# Minibinder design against a nucleotidyltransferase family protein

The target is a nucleotidyltransferase family protein from Granulicella tundricola.

Target sequence: MRKAVRVLAEHGIPSLVVGGYAVQEHGYARFTSDVDIVVPDVAAAMERLSISGFRVNPGSSMTLTDRVSKVEIDLLPGDGAVGPGPLMLPLPAVVSEEPTIATLRTLIEIKLSSYLGSPVSRLRDLADVIELIKANDLDESFALHEAVAGKFIEVLRDMRAEGNRSK

Starting binder sequence: SSRPPLTLEEAERRAQEVRERAKRRADEIYDRYERRYLEGGEPLLTFSEAYRRAQRGLNRSFLAEMEEIKERLAARLAQ

The two are predicted to dock like this:
């Protein structure tokens, strides 16, 4: 993770860390091995990383592997659509050699929108949201984009209903 | 530790093996709990709690293995 972010910063490319590492940073210490990074221009970031110790994964326009550590990097387009509604990935603006981690709001927004687009295949995103709610003691006052706010309330209600039954 | 030191090449190879094994195990955990939830009708919190415990356990084991490799490499470099 740090190596990829440093290379991007050295070339003036802003970046934002999302996915499993951001989940860990917000209090859910689950296993994660891939690094998910939002950049303004995936092709430009792919090019810079590919000449700086990363190999483009076969058949991929957005994934590389560190030649030494074998850690996989998944690049995501800023302002790219997430799920079925109007929610877009943030356009990163911070150029930093230290990783910039997505906010809790942004992370939950991305995961809920992704889940709504493919509920069966994206169940992990819902599981992450549930654990992030617990870890951060979130309630209905937690502000989210309107495209996902309704689903967030549904999840909170389900968590409360099931919690009462497990007493 | 009583474990022998590792060369840089050995440490890199072992770290890759640990990472790959952990990734396969994470996918197996996800697939198992997904099937139980979707096919077995488990309540959402039951799925989430069980999945969380398995994933956190995997992460602890993974981090412990990675730390051992770092220690054995550091022991080599101190020689």
């Amino acid at each position: 993770m740090r190596k990829a972010v440093r290379v991007l910063a050295e070339h003036g490319i802003p970046s934002l860390v999302v996915g499993g590492y951001a989940v860990q940073e917000h209090g859910y210490a689950r296993f994660t091995s891939d690094v998910d990074i939002v950049v303004p221009d995936v092709a430009a970031a792919m090019e810079r990383l590919s000449i700086s110790g990363f190999r483009v994964n076969p058949g991929s326009s957005m994934t590389l592997t560190d030649r030494v550590s074998k850690v996989e990097i998944d690049l995501l387009p800023g302002d790219g659509a997430v799920g079925p509604g109007p929610l877009m990935l943030p356009l990163p603006a911070v150029v930093s050699e230290e990783p910039t981690i997505a906010t809790l709001r942004t992370l939950i927004e991305i995961k809920l929108s992704s889940y709504l687009g493919s509920p069966v295949s994206r169940l992990r995103d819902l599981a992450d949201v549930i654990e992030l709610i617990k870890a951060n003691d979130l309630d209905e006052s937690f502000a989210l984009h309107e495209a996902v706010a309704g689903k967030f309330i549904e999840v909170l209600r389900d968590m409360r209903a099931e919690g009462n039954r497990s007493k | 530790s009583s474990r022998p030191p590792l060369t840089l090449e050995e440490a890199e190879r072992r770290a890759q093996e640990v990472r790959e094994r952990a990734k396969r195990r994470a996918d197996e955990i996800y697939d198992r709990y997904e099937r139980r939830y979707l096919e077995g009708g488990e309540p959402l919190l039951t799925f989430s709690e069980a999945y969380r415990r398995a994933q956190r356990g995997l992460n602890r084991s993974f981090l412990a293995e990675m730390e051992e490799i770092k220690e054995r490499l550091a022991a080599r470099l101190a020689q």

Nothing here rests on binding measurements; every structure and outcome is predicted.

## Trial 1: K23R + P43Y + N59E

With K23R + P43Y + N59E, predicted affinity falls sharply from the baseline, the starting binder. Originally, binder K23 forms a salt bridge with target D34, binder P43 touches target E162, and binder N59 hydrogen-bonds to the backbone of target A29. The variant has no reliable modelled position, so the responsible mutation is unknown.

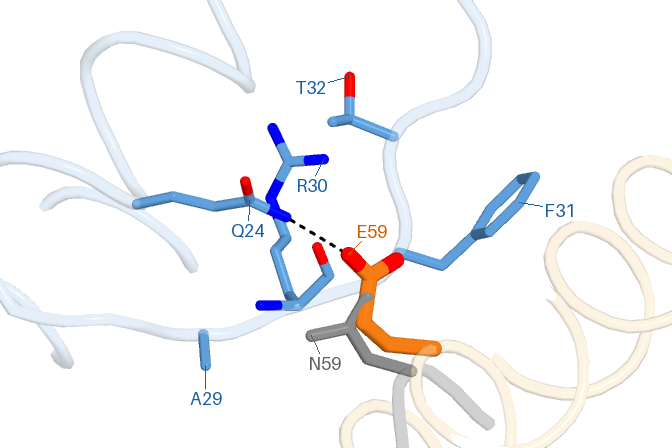
N59E beside target A29, R30 and F31, with the old side chain gray, the new one orange and target residues blue. The close-ups each come from a single predicted structure, whose polar contacts are dashed; the text counts only contacts that most of the models share.

## Trial 2: A26Q + L38F

A26Q + L38F gives a predicted gain and becomes the baseline. In binder helix 1, Q26 keeps alanine's contact with target F31 and adds a hydrogen bond to its backbone. Binder F38 lies against target V120 and L123, where leucine only grazes V120. Either addition may outweigh the loss of hydrogen bonds from binder Y51 and N59.

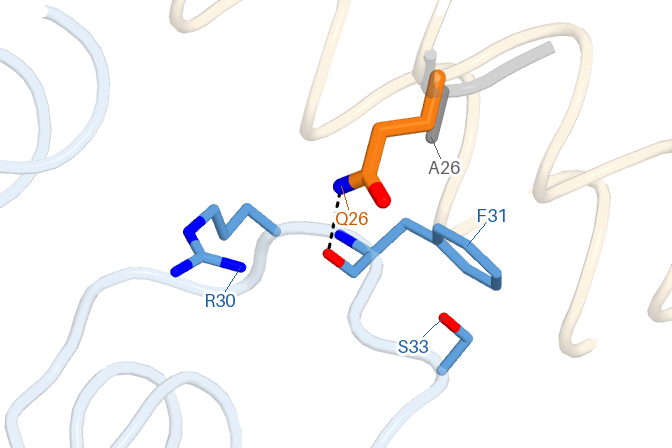
A26Q with target R30, F31 and S33.

## Trial 3: Y30V + N59S

Y30V + N59S is computed to be strongly unfavorable. Both smaller side chains keep their partners: target R124 for position 30, and target R30 and F31 for position 59. However, binder Q26 loses its hydrogen bond to target F31, and binder F47 leaves target A127, suggesting a looser fit beyond the mutated sites.

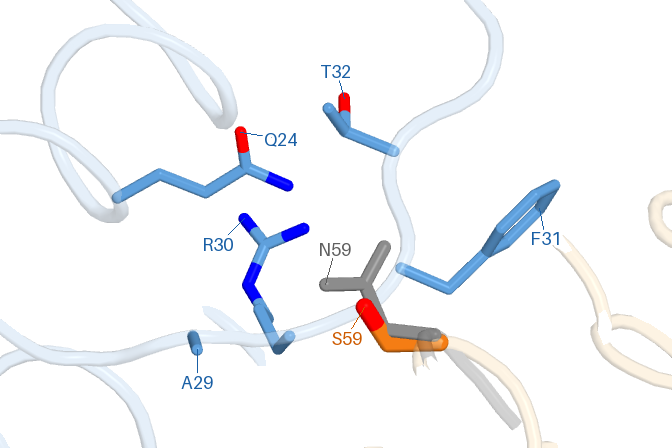
N59S near target A29, R30 and F31.

## Trial 4: Q55L + R56Q

Predicted affinity increases with Q55L + R56Q, and both mutations carry forward. The old helix 2 residues only brush the target. Now L55 rests on target R30 and makes a backbone-to-backbone hydrogen bond with target F31, while Q56 meets target Y28. Binder N59 also regains its bond to target A29, so the pair probably seats the helix better against this loop.

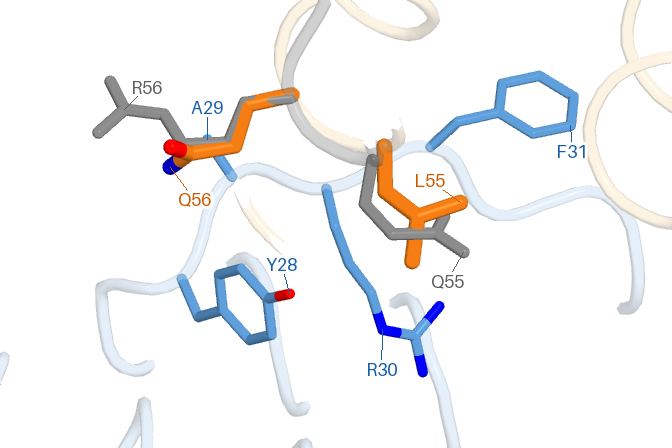
Q55L + R56Q alongside target Y28, A29, R30 and F31.

## Trial 5: Q16D + F38Q + Q56R

Q16D + F38Q + Q56R brings a large predicted loss. In the baseline, Q16 contacts target K70, F38 covers target V120 and L123, and Q56 meets target Y28. A polar glutamine may suit the hydrophobic V120 and L123 poorly, but the modelled complex is too uncertain to reveal new contacts.

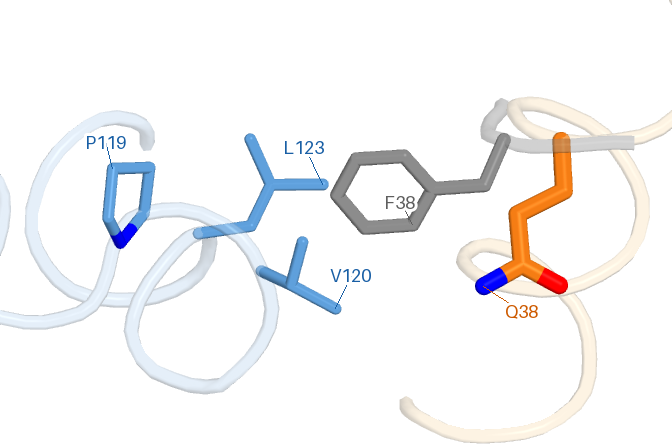
F38Q, overlaid on the earlier design's pose, with target P119, V120 and L123.

## Trial 6: Y37E + P43R

Predicted affinity decreases steeply with Y37E + P43R. Binder Y37 normally leans on target L123, while P43, in the binder's loop, hardly reaches target E162. No dependable binding arrangement emerges for the variant. Replacing an aromatic ring with a charge beside a leucine is a plausible cost, though P43R may contribute.

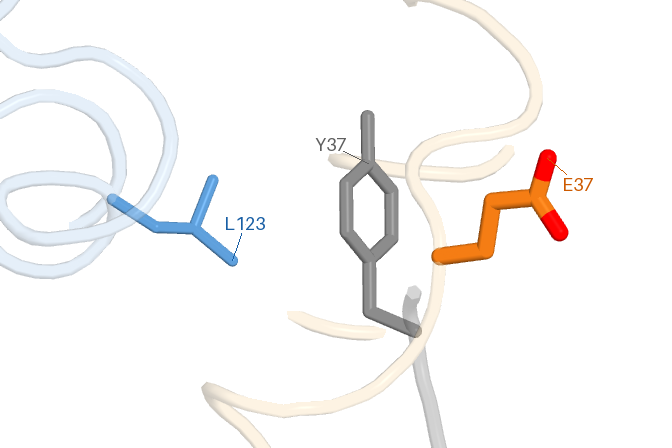
Y37E, superimposed on the earlier design's pose, next to target L123.

## Trial 7: E34Q + L44P + Y51M

E34Q + L44P + Y51M is computed to be unfavorable. Q34 touches target V120 and L123 but lacks glutamate's salt bridge to target R124. Proline gives up most of L44's packing against target L126 and I130 and, having no backbone NH, cannot donate its hydrogen bond to target E162. M51 retains little of tyrosine's contact with target R124 and A127. New bonds from binder T46 to target E162 apparently do not compensate.

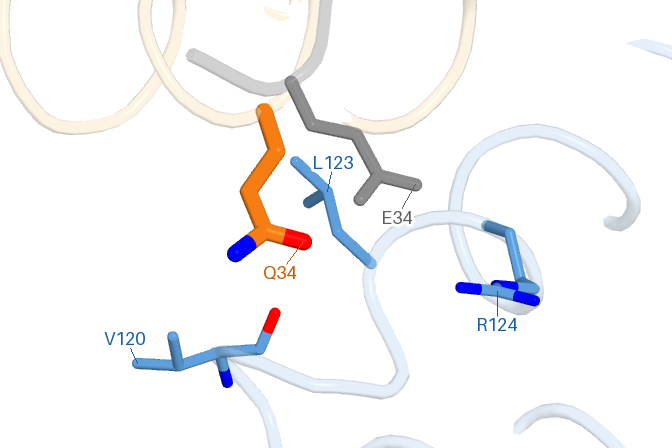
E34Q with target V120, L123 and R124.

## Trial 8: Y30F + F47L

Predicted affinity falls with Y30F + F47L. Binder F30 contacts target R124 as tyrosine does, but L47 fails to maintain phenylalanine's contacts with target L123 and A127. Binder L44 also loses its backbone bond to target E162. The shorter reach at position 47 is a likely cause, although the missing tyrosine hydroxyl could matter too.

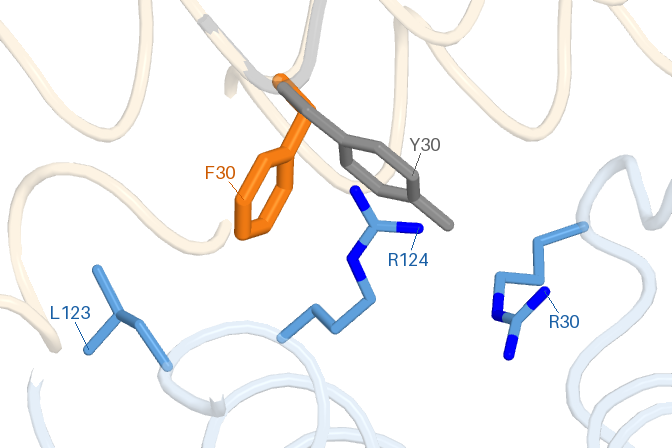
Y30F beside target R30, L123 and R124.

## Trial 9: Y37F + Y51V + I69V

Predicted affinity rises with Y37F + Y51V + I69V, making this the baseline. F37 preserves the contact with target L123, and binder position 69 has no lasting target contact before or after. V51 gives up tyrosine's packing against target R124 and A127, while binder S48 now touches A127 and hydrogen-bonds to its backbone. The smaller valine may let helix 2 settle closer, but its effect is not isolated.

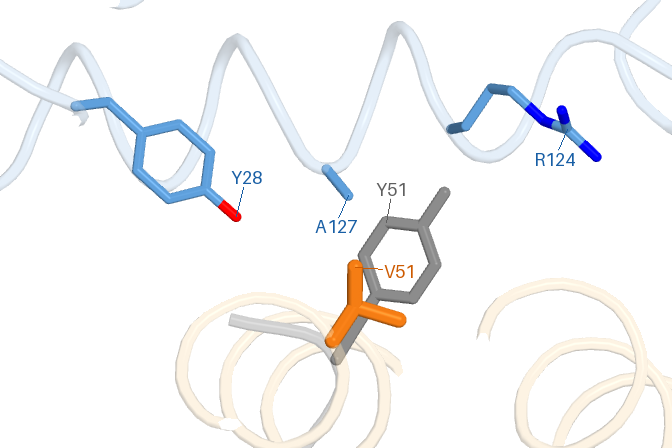
Y51V with target Y28, R124 and A127.

## Trial 10: E12S + Q26W + Y30E

E12S + Q26W + Y30E produces a predicted loss. S12 adds a hydrogen bond to the backbone of target V68. Binder E30 gains a salt bridge to target R124, but binder E34 loses its own. W26 contacts target F31 and R124 while forfeiting glutamine's hydrogen bonds to target F31 and S33, which may be the costlier trade.

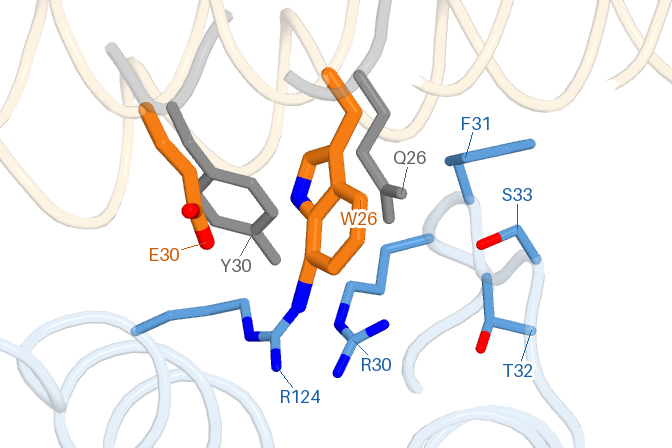
Q26W + Y30E near target F31, S33 and R124.

## Trial 11: F38H + L58F

F38H + L58F is computed to be highly unfavorable. H38 stays on target V120 and hydrogen-bonds to its backbone, but drops phenylalanine's contact with target L123. F58 meets target F31 as leucine does, while neighboring binder N59 loses its bond to target A29. Reduced hydrophobic coverage or crowding at the target loop could be responsible.

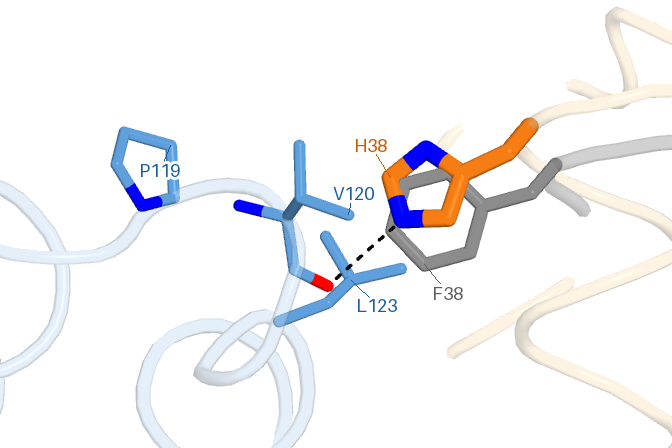
F38H beside target P119, V120 and L123.

## Trial 12: L55Q + N59L

Predicted affinity decreases with L55Q + N59L. Both positions still touch target R30, but position 55 loses its backbone bond to target F31, and leucine cannot replace the side-chain hydrogen bond from N59 to target A29. Binder S48 and Q56 also part from target A127 and Y28, respectively, suggesting that helix 2 sits less snugly.

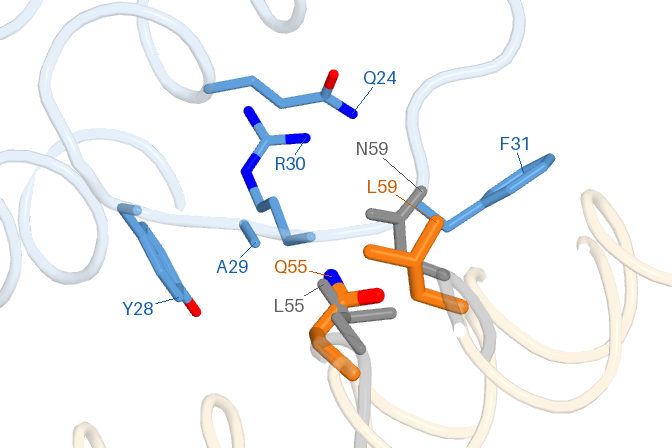
L55Q + N59L with target Y28, A29, R30 and F31.

## Trial 13: R19I + L44D

A large predicted loss follows R19I + L44D. In the baseline, R19 hydrogen-bonds to the backbone of target S69, and L44 rests against target L126 and I130. The variant cannot be placed reliably. Isoleucine has no side-chain hydrogen-bond donor and aspartate brings charge to a hydrophobic patch, so both are plausible causes.

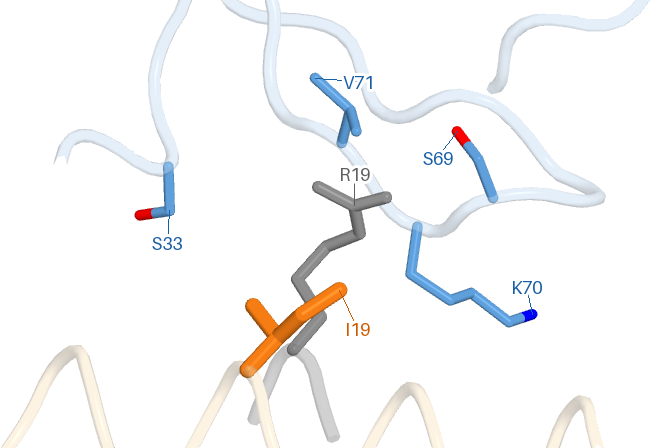
R19I near target S69, K70 and V71.

## Trial 14: Y30Q + L44S

With Y30Q + L44S, predicted affinity falls far below the baseline. The mutations remove an aromatic ring from beside target R124 and a leucine from beside target L126 and I130. How the variant docks is unresolved, but smaller polar side chains probably cover these surfaces less well.

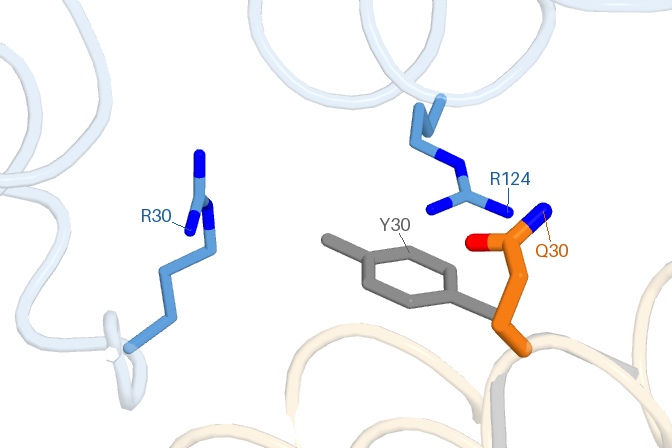
Y30Q, placed on the earlier design's pose, with target R30 and R124.

## Trial 15: R19H + A22G

R19H + A22G leaves predicted affinity essentially unchanged, and the baseline stays. H19 loses arginine's bond to target S69 but touches target K70 and V71. G22 keeps little of alanine's contact with target F31, and binder Q26 loses its bond there. New contacts, including a hydrogen bond from binder N59 to target Q24, may balance these losses.

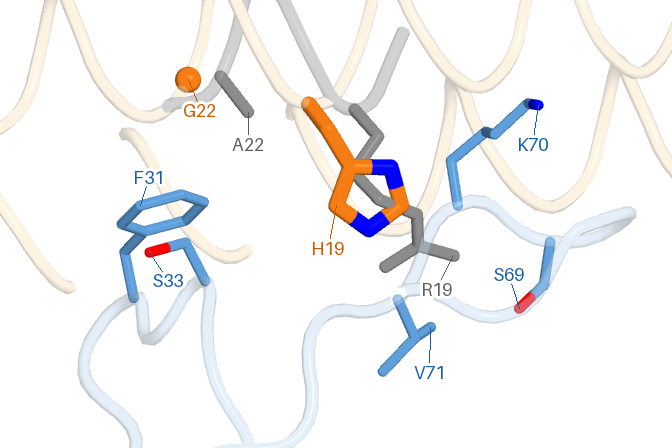
R19H + A22G with target F31, S69, K70 and V71.

## Trial 16: K23Q + Q26N + L55W

K23Q + Q26N + L55W is computed to be very unfavorable. Binder Q23 hydrogen-bonds to target S33 but lacks lysine's salt bridges to target D34 and E72. The shorter N26 loses glutamine's bonds to target F31 and S33. W55 keeps leucine's contacts and adds target R124, while binder S48 separates from target A127. The extra packing seems insufficient to replace the polar links.

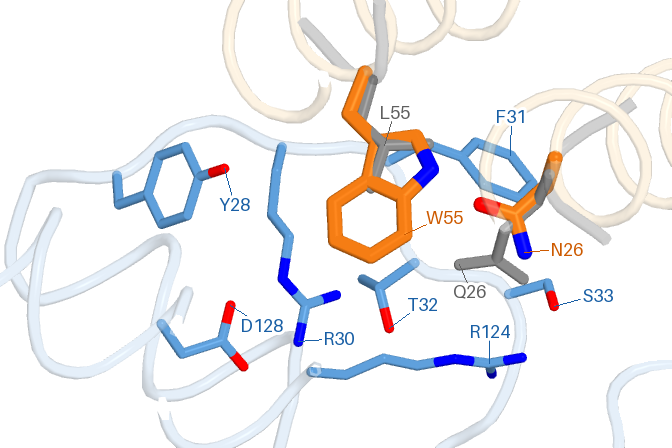
Q26N + L55W among target R30, F31, S33 and R124.

## Trial 17: R19E + R52Y + L58A

Predicted affinity decreases greatly with R19E + R52Y + L58A. The mutations reverse the charge facing the backbone of target S69, remove the arginine paired with target E131, and shorten a side chain lying against target F31. Each could hurt, and without a trustworthy model of the complex the new contacts are unknown.

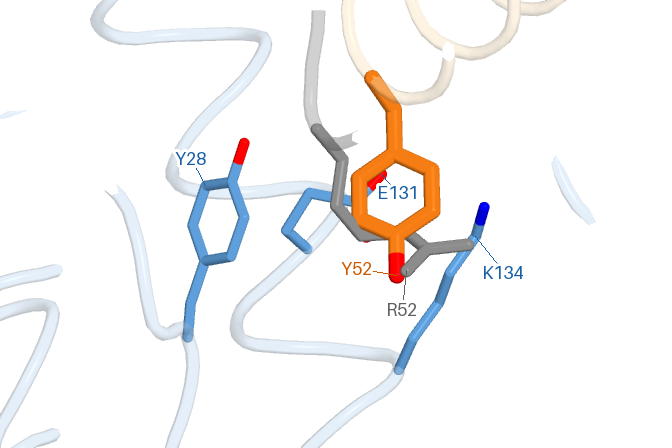
R52Y beside target Y28, E131 and K134.

## Trial 18: F37Q + L44W

F37Q + L44W results in a large predicted loss. Q37 still touches target L123, and W44 adds target V155 and D158 to leucine's partners. Elsewhere, binder K23 loses its salt bridge to target E72, binder F38 leaves target L123, and binder L45 loses its backbone bond to target E162. The bulky tryptophan may displace the binder, and glutamine may cover L123 poorly.

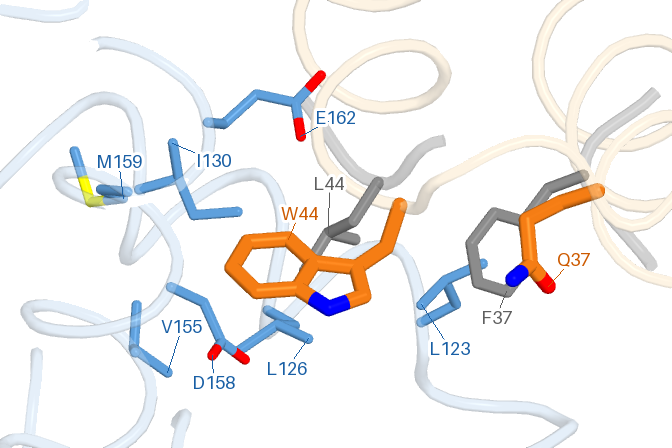
F37Q + L44W with target L123, L126, I130, V155 and D158.

## The final design

The best design comes from trial 9 and carries A26Q + Y37F + L38F + Y51V + Q55L + R56Q + I69V. Its predicted affinity is far above that of the starting binder, and its interface is modelled with confidence.

Final binder sequence: SSRPPLTLEEAERRAQEVRERAKRRQDEIYDRYERRFFEGGEPLLTFSEAVRRALQGLNRSFLAEMEEVKERLAARLAQ

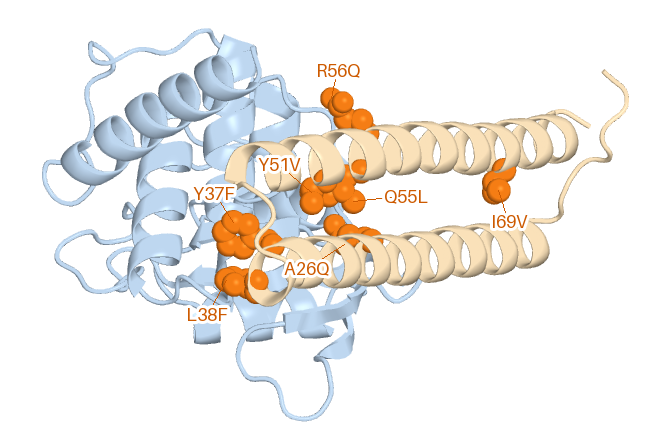
The final complex, with the target pale blue, the binder pale orange and side chains that differ from the start as orange spheres.

## What this target wants from a binder

Because every trial combines mutations, preferences at single positions are inferred. Around the target loop from Y28 to D34, the predictions favor close packing combined with hydrogen bonds to the backbone. Binder Q26 and N59 supply side-chain amides, L55 contributes packing and a backbone bond, and L58 and F62 surround target F31. Binder Q56 meets target Y28.

On target V120, L123, L126, A127 and I130, the predictions favor hydrophobic coverage: aromatic rings at binder positions 37, 38 and 47, and leucine at 44. Binder Y30 is best retained against target R124, whereas position 51 accepts a small valine. Complementary charges complete the interface, with binder K23 facing target D34 and E72, binder E34 facing target R124, and binder R52 facing target E131.

The predictions argue against charged or strongly polar replacements at binder positions 37, 38 and 44, proline or tryptophan at 44, and replacing Q26 or N59. Extra contacts from bulkier side chains appear not to help when established hydrogen bonds and salt bridges are lost along the way.